User: Which surface does this nanobody cover on its target, a bacterial DUF6194 domain-containing protein?

Target: MMKQVDFEAFIMGLPNVQREENFGYSLFFVGDDRSLPFVTIIDSDNDYDNVSNLNRKDVFRLNIGVSKETFNNLITGPLDGDIDYSVLNVFLPHPHYSRQHFVCILNPDGENVEKTKQLIVEAHSIAEERLHRKDRS

Starting nanobody: QVQLVESGGGVVQPGRSLRLSCAASGFTFSKSLMGWYRQAPGKQRELVAYIEASDDSTRYADSVKGRFTISRDNSKNTMYLQMNSLKPEDTAVYYCARNDDSDFWKVYWGQGTQVTVSS

A model of the two together, with the target as the first chain:
Amino acid sequence: MMKQVDFEAFIMGLPNVQREENFGYSLFFVGDDRSLPFVTIIDSDNDYDNVSNLNRKDVFRLNIGVSKETFNNLITGPLDGDIDYSVLNVFLPHPHYSRQHFVCILNPDGENVEKTKQLIVEAHSIAEERLHRKDRS
Amino acid sequence: QVQLVESGGGVVQPGRSLRLSCAASGFTFSKSLMGWYRQAPGKQRELVAYIEASDDSTRYADSVKGRFTISRDNSKNTMYLQMNSLKPEDTAVYYCARNDDSDFWKVYWGQGTQVTVSS
């Protein structure tokens, strides 16, 4: 089972990654572009984000900005109303950023550990491309 | 519209105290997630403390626990940072911060106030 610190180390090992922390979120960016993180991690509830019951010991939520195609392949069922955001080890549409194709998962385990790493790498690649388009402008 | 104006910085000797203030306007202060961050030269900006709107619960960086106290006065729309037992490593620009209530990854920053701790 990978712990939160292991995922943070994996993310920081990708090229040109910068980490910031805002109000309990660890935010990961490529380079100096601060418009949208490619991954965020949160490990405690706050007034604005409390749907996942994160005040349980060693519980954290990874939020990953994937492609539209990957989002649609992962998130195949109805999106509304009945989603339990407190369930561990299940890929779910992000409760707030699904329009930006963010998915989320609490405490990835089993085969979802490697799947989560694959999604993080994809998110990083998307963010790199976004930065390169900004630089050409 | 959103305005955050810090004050109370200065130059002090190690072991002394300072109190920072953040005057806020342009949003509902009593319902806002707010805090203090600092940035030393050549380093990334880091959390010092933040305070929850709903129950005034607080979170502190390990490096300041027991020395710094965050508080706020909703009647004055002002947040405070009491900094006791200051050390040279506390030298930084201190920023008032407000988390956006619609985009939880967006933060509004004040202009900052310099705190310098040197003998």
């Amino acid at each position: 089972m990978m712990k939160q610190v292991d995922f943070e180390a994996f993310i920081m090992g990708l090229p040109n990654v910068q980490r910031e922390e805002n109000f309990g979120y660890s935010l990961f960016f490529v380079g100096d572009d601060r418009s949208l993180p490619f991954v965020t991690i949160i490990d405690s509830d706050n007034d604005y984000d409390n749907v996942s019951n994160l005040n349980r010991k060693d519980v954290f939520r990874l939020n990953i900005g994937v492609s539209k195609e990957t989002f649609n392949n992962l998130i195949t069922g109805p999106l509304d109303g009945d989603i339990d955001y407190s369930v561990l080890n299940v890929f779910l549409p992000h409760p707030h950023y699904s329009r930006q194709h963010f998915v989320c998962i609490l405490n990835p385990d089993g085969e979802n550990v490697e799947k989560t790493k694959q999604l993080i790498v994809e998110a990083h690649s998307i963010a790199e491309e976004r930065l390169h388009r900004k630089d050409r402008s | 519209q959103v305005q955050l104006v810090e004050s109370g910085g200065g130059v002090v000797q190690p072991g002394r105290s300072l109190r920072l203030s953040c005057a806020a306007s342009g949003f509902t202060f009593s319902k806002s997630l707010m805090g203090w961050y600092r940035q030393a030269p050549g380093k990334q900006r880091e959390l010092v403390a933040y305070i929850e709107a709903s129950d005034d619960s607080t979170r502190y960086a390990d490096s300041v626990k027991g020395r710094f106290t965050i508080s706020r006065d909703n009647s004055k729309n002002t947040m405070y940072l009491q900094m006791n037992s200051l050390k040279p490593e506390d030298t930084a620009v201190y920023y008032c911060a407000r988390n956006d209530d619609s985009d939880f990854w967006k933060v509004y920053w004040g202009q900052g106030t310099q705190v310098t701790v040197s003998s």

Reply: It covers the target's strands and turn around Phe23, the loop carrying Asp47 and Tyr48, and a largely hydrophobic patch including Tyr25, Leu27 and Tyr97. The structures come from a model, and every effect on binding is predicted from them rather than measured. Numbering is sequential along each chain.

User: Binder Leu33 lies against target Phe23, Asn46 and Tyr48, and binder Asp101 against that same tyrosine. What do L33W and D101S do together?

Reply: The modelled interaction gets much weaker, with no reliable placement of the binder. Tryptophan may be too bulky here, though neither substitution is isolated. The starting design remains the parent, the best so far.

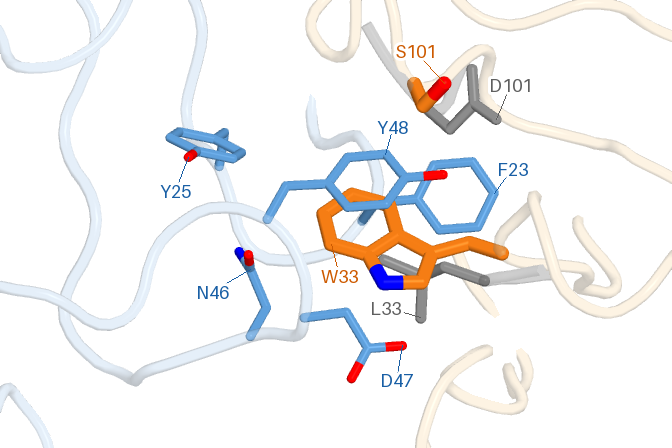
L33W and D101S near target Phe23 and Tyr48, with old side chains gray, new ones orange and target residues blue. Throughout, dashed lines are the polar contacts of just the one model drawn; the text goes by what most predictions agree on, which may be fewer bonds.

User: And D101N alone, at that contact with target Tyr48?

Reply: The modelled interaction is essentially unchanged, so the parent stays. Asparagine still rests on the tyrosine, suggesting that the charge is dispensable.

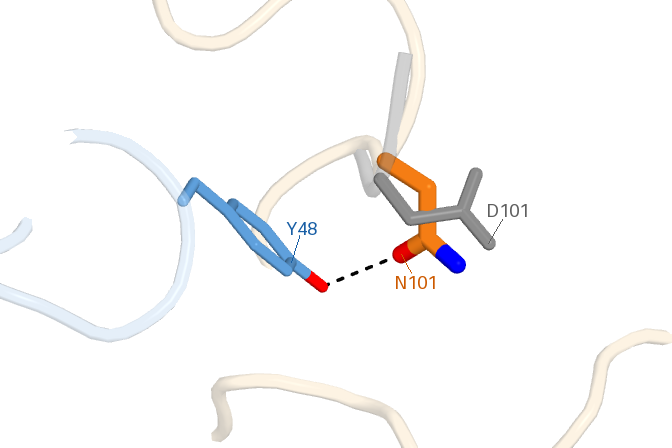
D101N beside target Tyr48.

User: Binder Trp105 in CDR3 spans target Tyr25, Leu27, Leu36, Pro37, Tyr97 and Phe102, among others. What about W105I?

Reply: This greatly weakens the modelled interaction, and the pose becomes uncertain. Isoleucine is hydrophobic but probably too small to cover this patch.

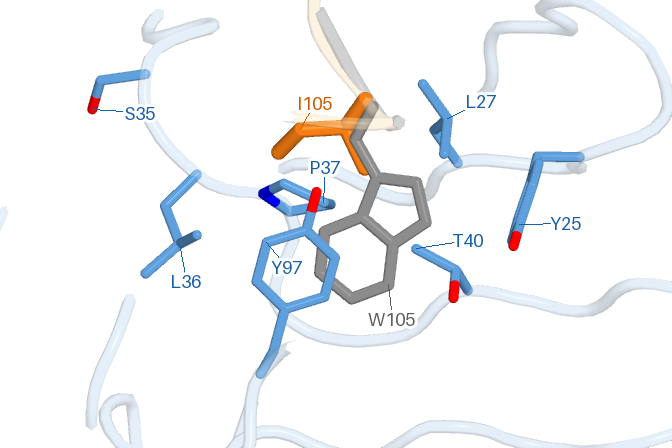
W105I among target Tyr25, Leu27, Pro37 and Tyr97.

User: Binder Lys31 in CDR1 only grazes target Tyr48. How does K31H fare?

Reply: The modelled interaction gets weaker. Histidine grazes the same residue, while binder Trp105 loses its backbone hydrogen bond to target Tyr97, with no evident link between the two.

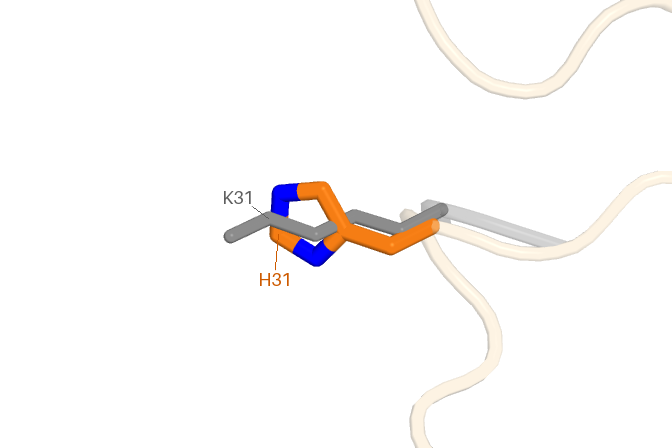
K31H, with no target residue near enough to draw.

User: And K31M, at the same peripheral position?

Reply: Here the modelled interaction is far weaker, and no dependable pose emerges. Lysine's charge may matter, but its slight contact doesn't explain why.

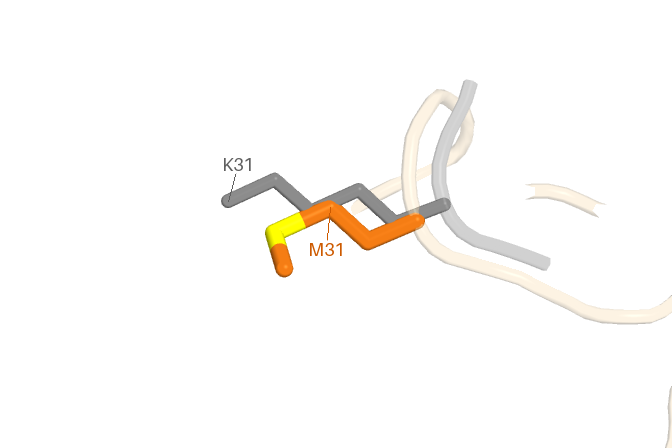
K31M, with no target residue within drawing range.

User: Binder Arg98 brushes target Phe23, while binder Phe104 sits against target Tyr48 and Asp49. What happens with R98M plus F104Y?

Reply: The pair weakens the modelled interaction. Tyrosine adds packing against target Tyr25, His96 and Tyr97, so the cost may lie in losing arginine, though this design cannot separate them.

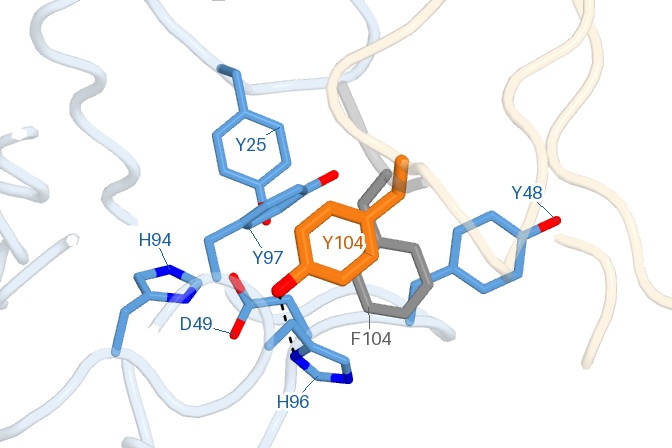
F104Y near target Tyr25, Tyr48, His96 and Tyr97.

User: Binder Ser54 in CDR2 hydrogen-bonds to target Asp47 through both backbone and side chain. What does S54R do?

Reply: The modelled interaction gets stronger, and this design becomes the parent. Arginine keeps the backbone bond and lies against the aspartate. Its positive charge plausibly suits this acidic loop, although binder Trp105 loses its backbone bond to target Tyr97.

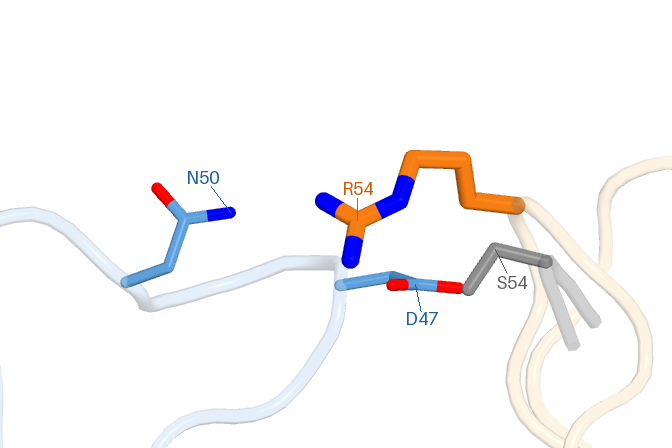
S54R beside target Asp47 and Asn50.

User: Binder Arg98 still brushes target Phe23, and binder Phe104 now meets target Tyr48 and His96. What about R98D with F104Y?

Reply: A much weaker modelled interaction results. Aspartate makes no consistent target contact, while tyrosine adds packing on target Tyr97. Reversing a charge to negative may be costly against this acidic target, but again the effects are entangled.

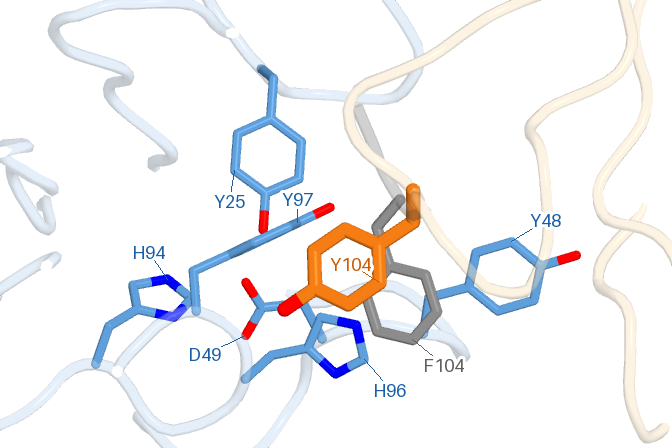
F104Y beside target Tyr48, His96 and Tyr97.

User: Binder Val107 in CDR3 rests against target Asn22 and Phe23. How does V107S compare?

Reply: It strengthens the modelled interaction and joins S54R in the parent. Serine hydrogen-bonds to target Asn22, whose amide probably prefers a polar partner. In the binder's framework, Tyr37 gains packing on target Glu21 and Phe23, and binder Gln44 bonds to the backbone of target Arg19.

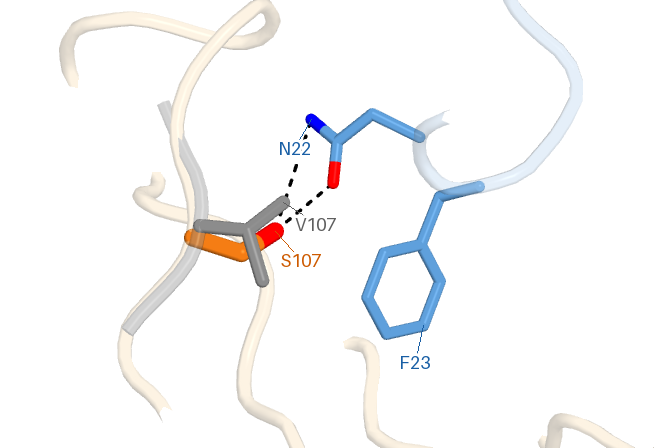
V107S next to target Asn22 and Phe23.

User: Binder Leu33 and Asp101 both touch target Tyr48, the leucine also reaching target Phe23 and Asn46. What about L33S with D101E?

Reply: The modelled interaction becomes far weaker, leaving no trustworthy pose. Serine probably sacrifices hydrophobic contact with the aromatic rings, though glutamate could contribute.

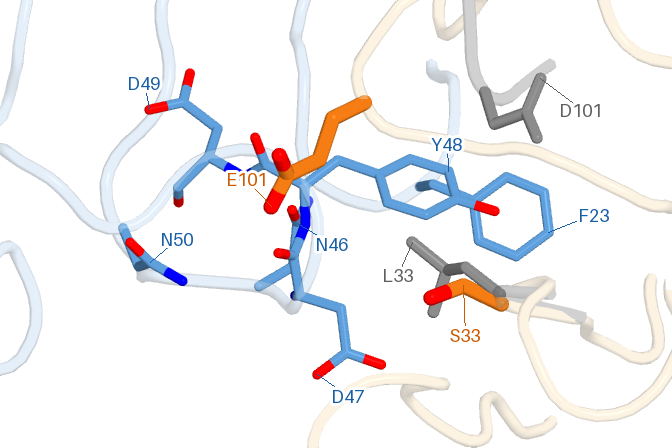
L33S and D101E overlaid on the parent's pose, near target Phe23, Asn46 and Tyr48.

User: Binder Arg54 bonds through its backbone to target Asp47, and binder Asp100 skims target Tyr48. What follows from R54G and D100L?

Reply: Together they sharply weaken the modelled interaction, and the binder cannot be placed reliably. Glycine removes a positive charge and may loosen CDR2, but leucine's share is unknown.

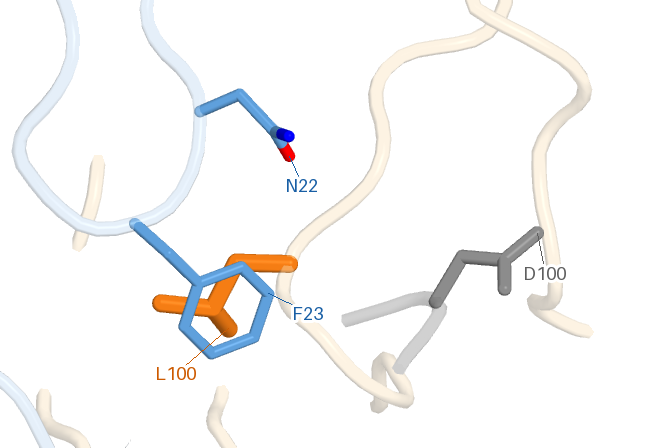
D100L overlaid on the parent's pose, near target Asn22 and Phe23.

User: What about R98L alone, given that arginine's marginal contact with target Phe23?

Reply: The modelled interaction gets much weaker. Leucine's contact is equally marginal, and binder Leu33 and Glu52 lose their packing on target Asn46, although contacts with target Tyr48 are gained. Every design replacing this arginine fares worse, suggesting an indirect role through charge or loop shape.

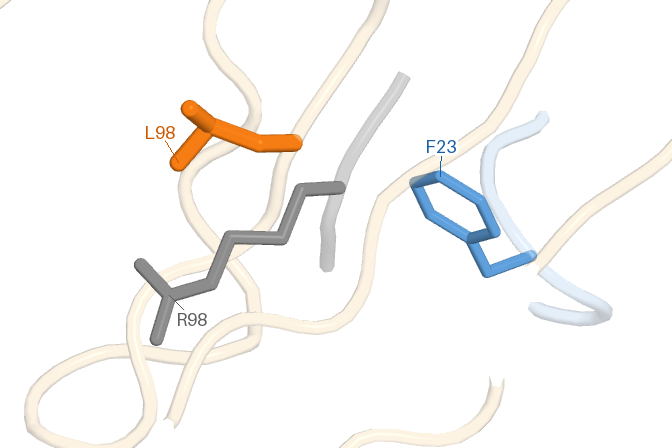
R98L near target Phe23.

User: Binder Trp105 still covers the target's hydrophobic patch. How does W105Y do?

Reply: It gives a weaker modelled interaction. Tyrosine retains much of the packing and gains a backbone bond to target Asn22, but misses target Leu36 and Phe102. As with isoleucine, the smaller side chain seems unable to replace the broad indole ring.

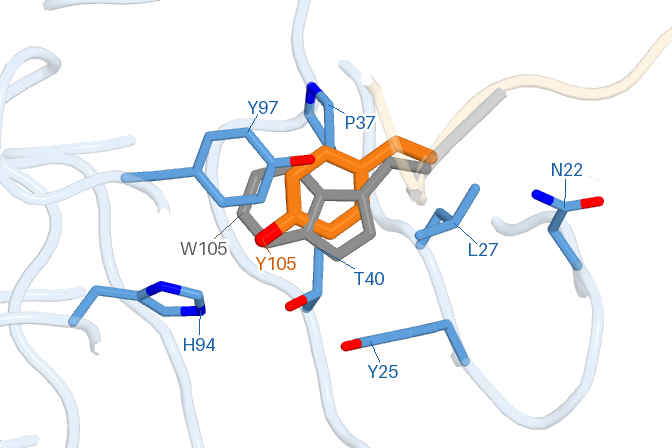
W105Y among target Asn22, Tyr25, Leu27 and Tyr97.

User: Binder Ser107 hydrogen-bonds to target Asn22. What does S107D change?

Reply: The modelled interaction weakens greatly, with no convincing pose. Placing a charge beside the ring of target Phe23 may cost too much in lost hydration.

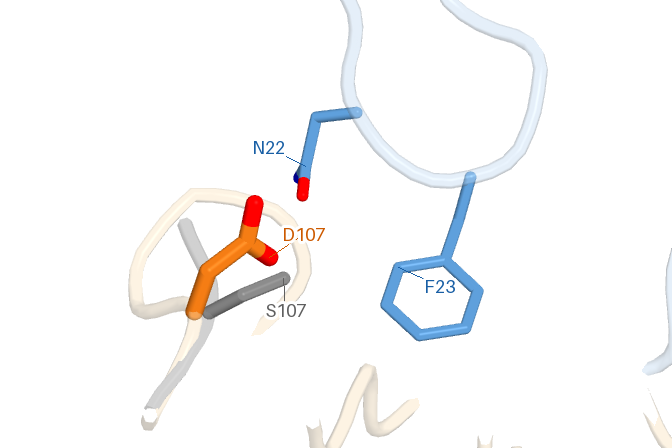
S107D overlaid on the parent's pose, beside target Asn22 and Phe23.

User: Binder Glu52 touches target Asn46 and Asp47, bonding to the latter's backbone close to its negative charge. Binder Asp100 skims target Tyr48. What about E52L with D100N?

Reply: The modelled interaction comes out stronger, and both substitutions enter the parent. Leucine keeps the packing without the hydrogen bond, asparagine still only skims the tyrosine, and binder Phe104 gains contact with target Tyr25 and Asp49. Relief of charge repulsion is a likely reason, though neither substitution can be credited alone.

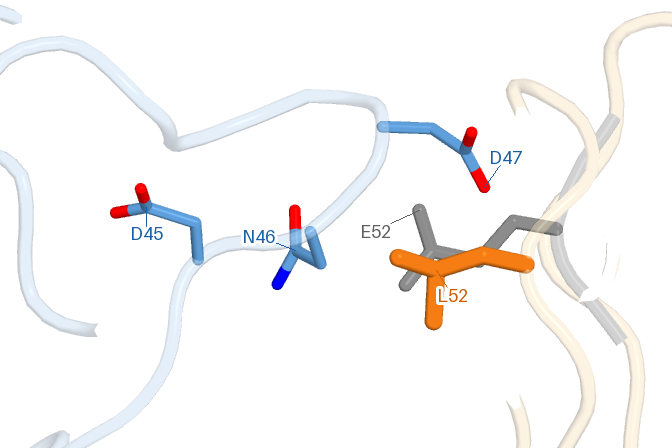
E52L beside target Asp45, Asn46 and Asp47.

User: Binder Gly35 scarcely reaches target Phe23, and binder Asp101 lies on target Tyr48. How do G35I and D101W fare?

Reply: They leave the modelled interaction far weaker and the pose unresolved, so the parent stays. Either larger side chain could crowd the interface.

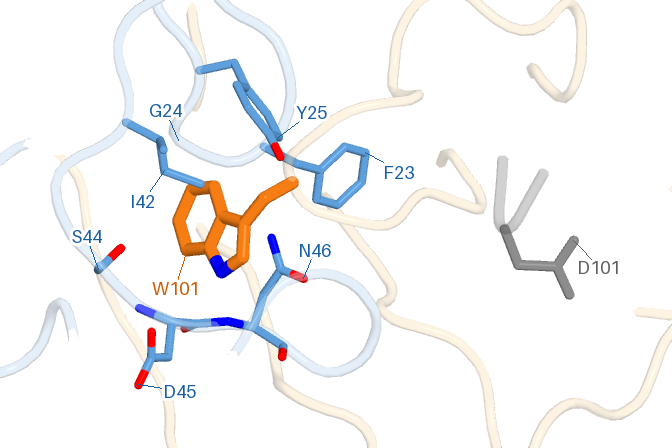
D101W overlaid on the parent's pose, near target Phe23, Tyr25 and Asn46.

User: Which design ranks best overall?

Reply: The one carrying E52L, S54R, D100N and V107S. Its modelled interaction is much stronger than the starting design's, and its interface is confidently predicted.

Sequence: QVQLVESGGGVVQPGRSLRLSCAASGFTFSKSLMGWYRQAPGKQRELVAYILARDDSTRYADSVKGRFTISRDNSKNTMYLQMNSLKPEDTAVYYCARNNDSDFWKSYWGQGTQVTVSS

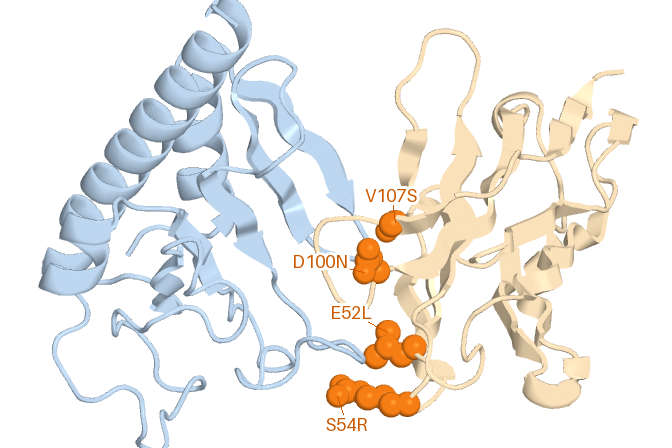
The final complex, with the target pale blue, the binder pale orange and side chains that differ from the start as orange spheres.

User: What does this target want from a binder?

Reply: The predictions favor tryptophan at binder position 105 to cover the hydrophobic patch, with binder Leu33, Asn99 and Phe104 gathered around target Phe23 and Tyr48. Facing the acidic loop around target Asp47, they favor arginine at binder position 54 and leucine at 52, the latter seen only together with a neutral asparagine at 100. Beside target Asn22, they prefer a small, uncharged hydrogen-bonding side chain at binder position 107.

They disfavor shrinking binder Trp105, putting an acid at 107, or replacing binder Lys31 and Arg98, however slight their contacts look. Binder position 101 accepts aspartate or asparagine. Resizing binder Leu33 or enlarging Gly35 also looks risky, although that evidence comes only from paired substitutions.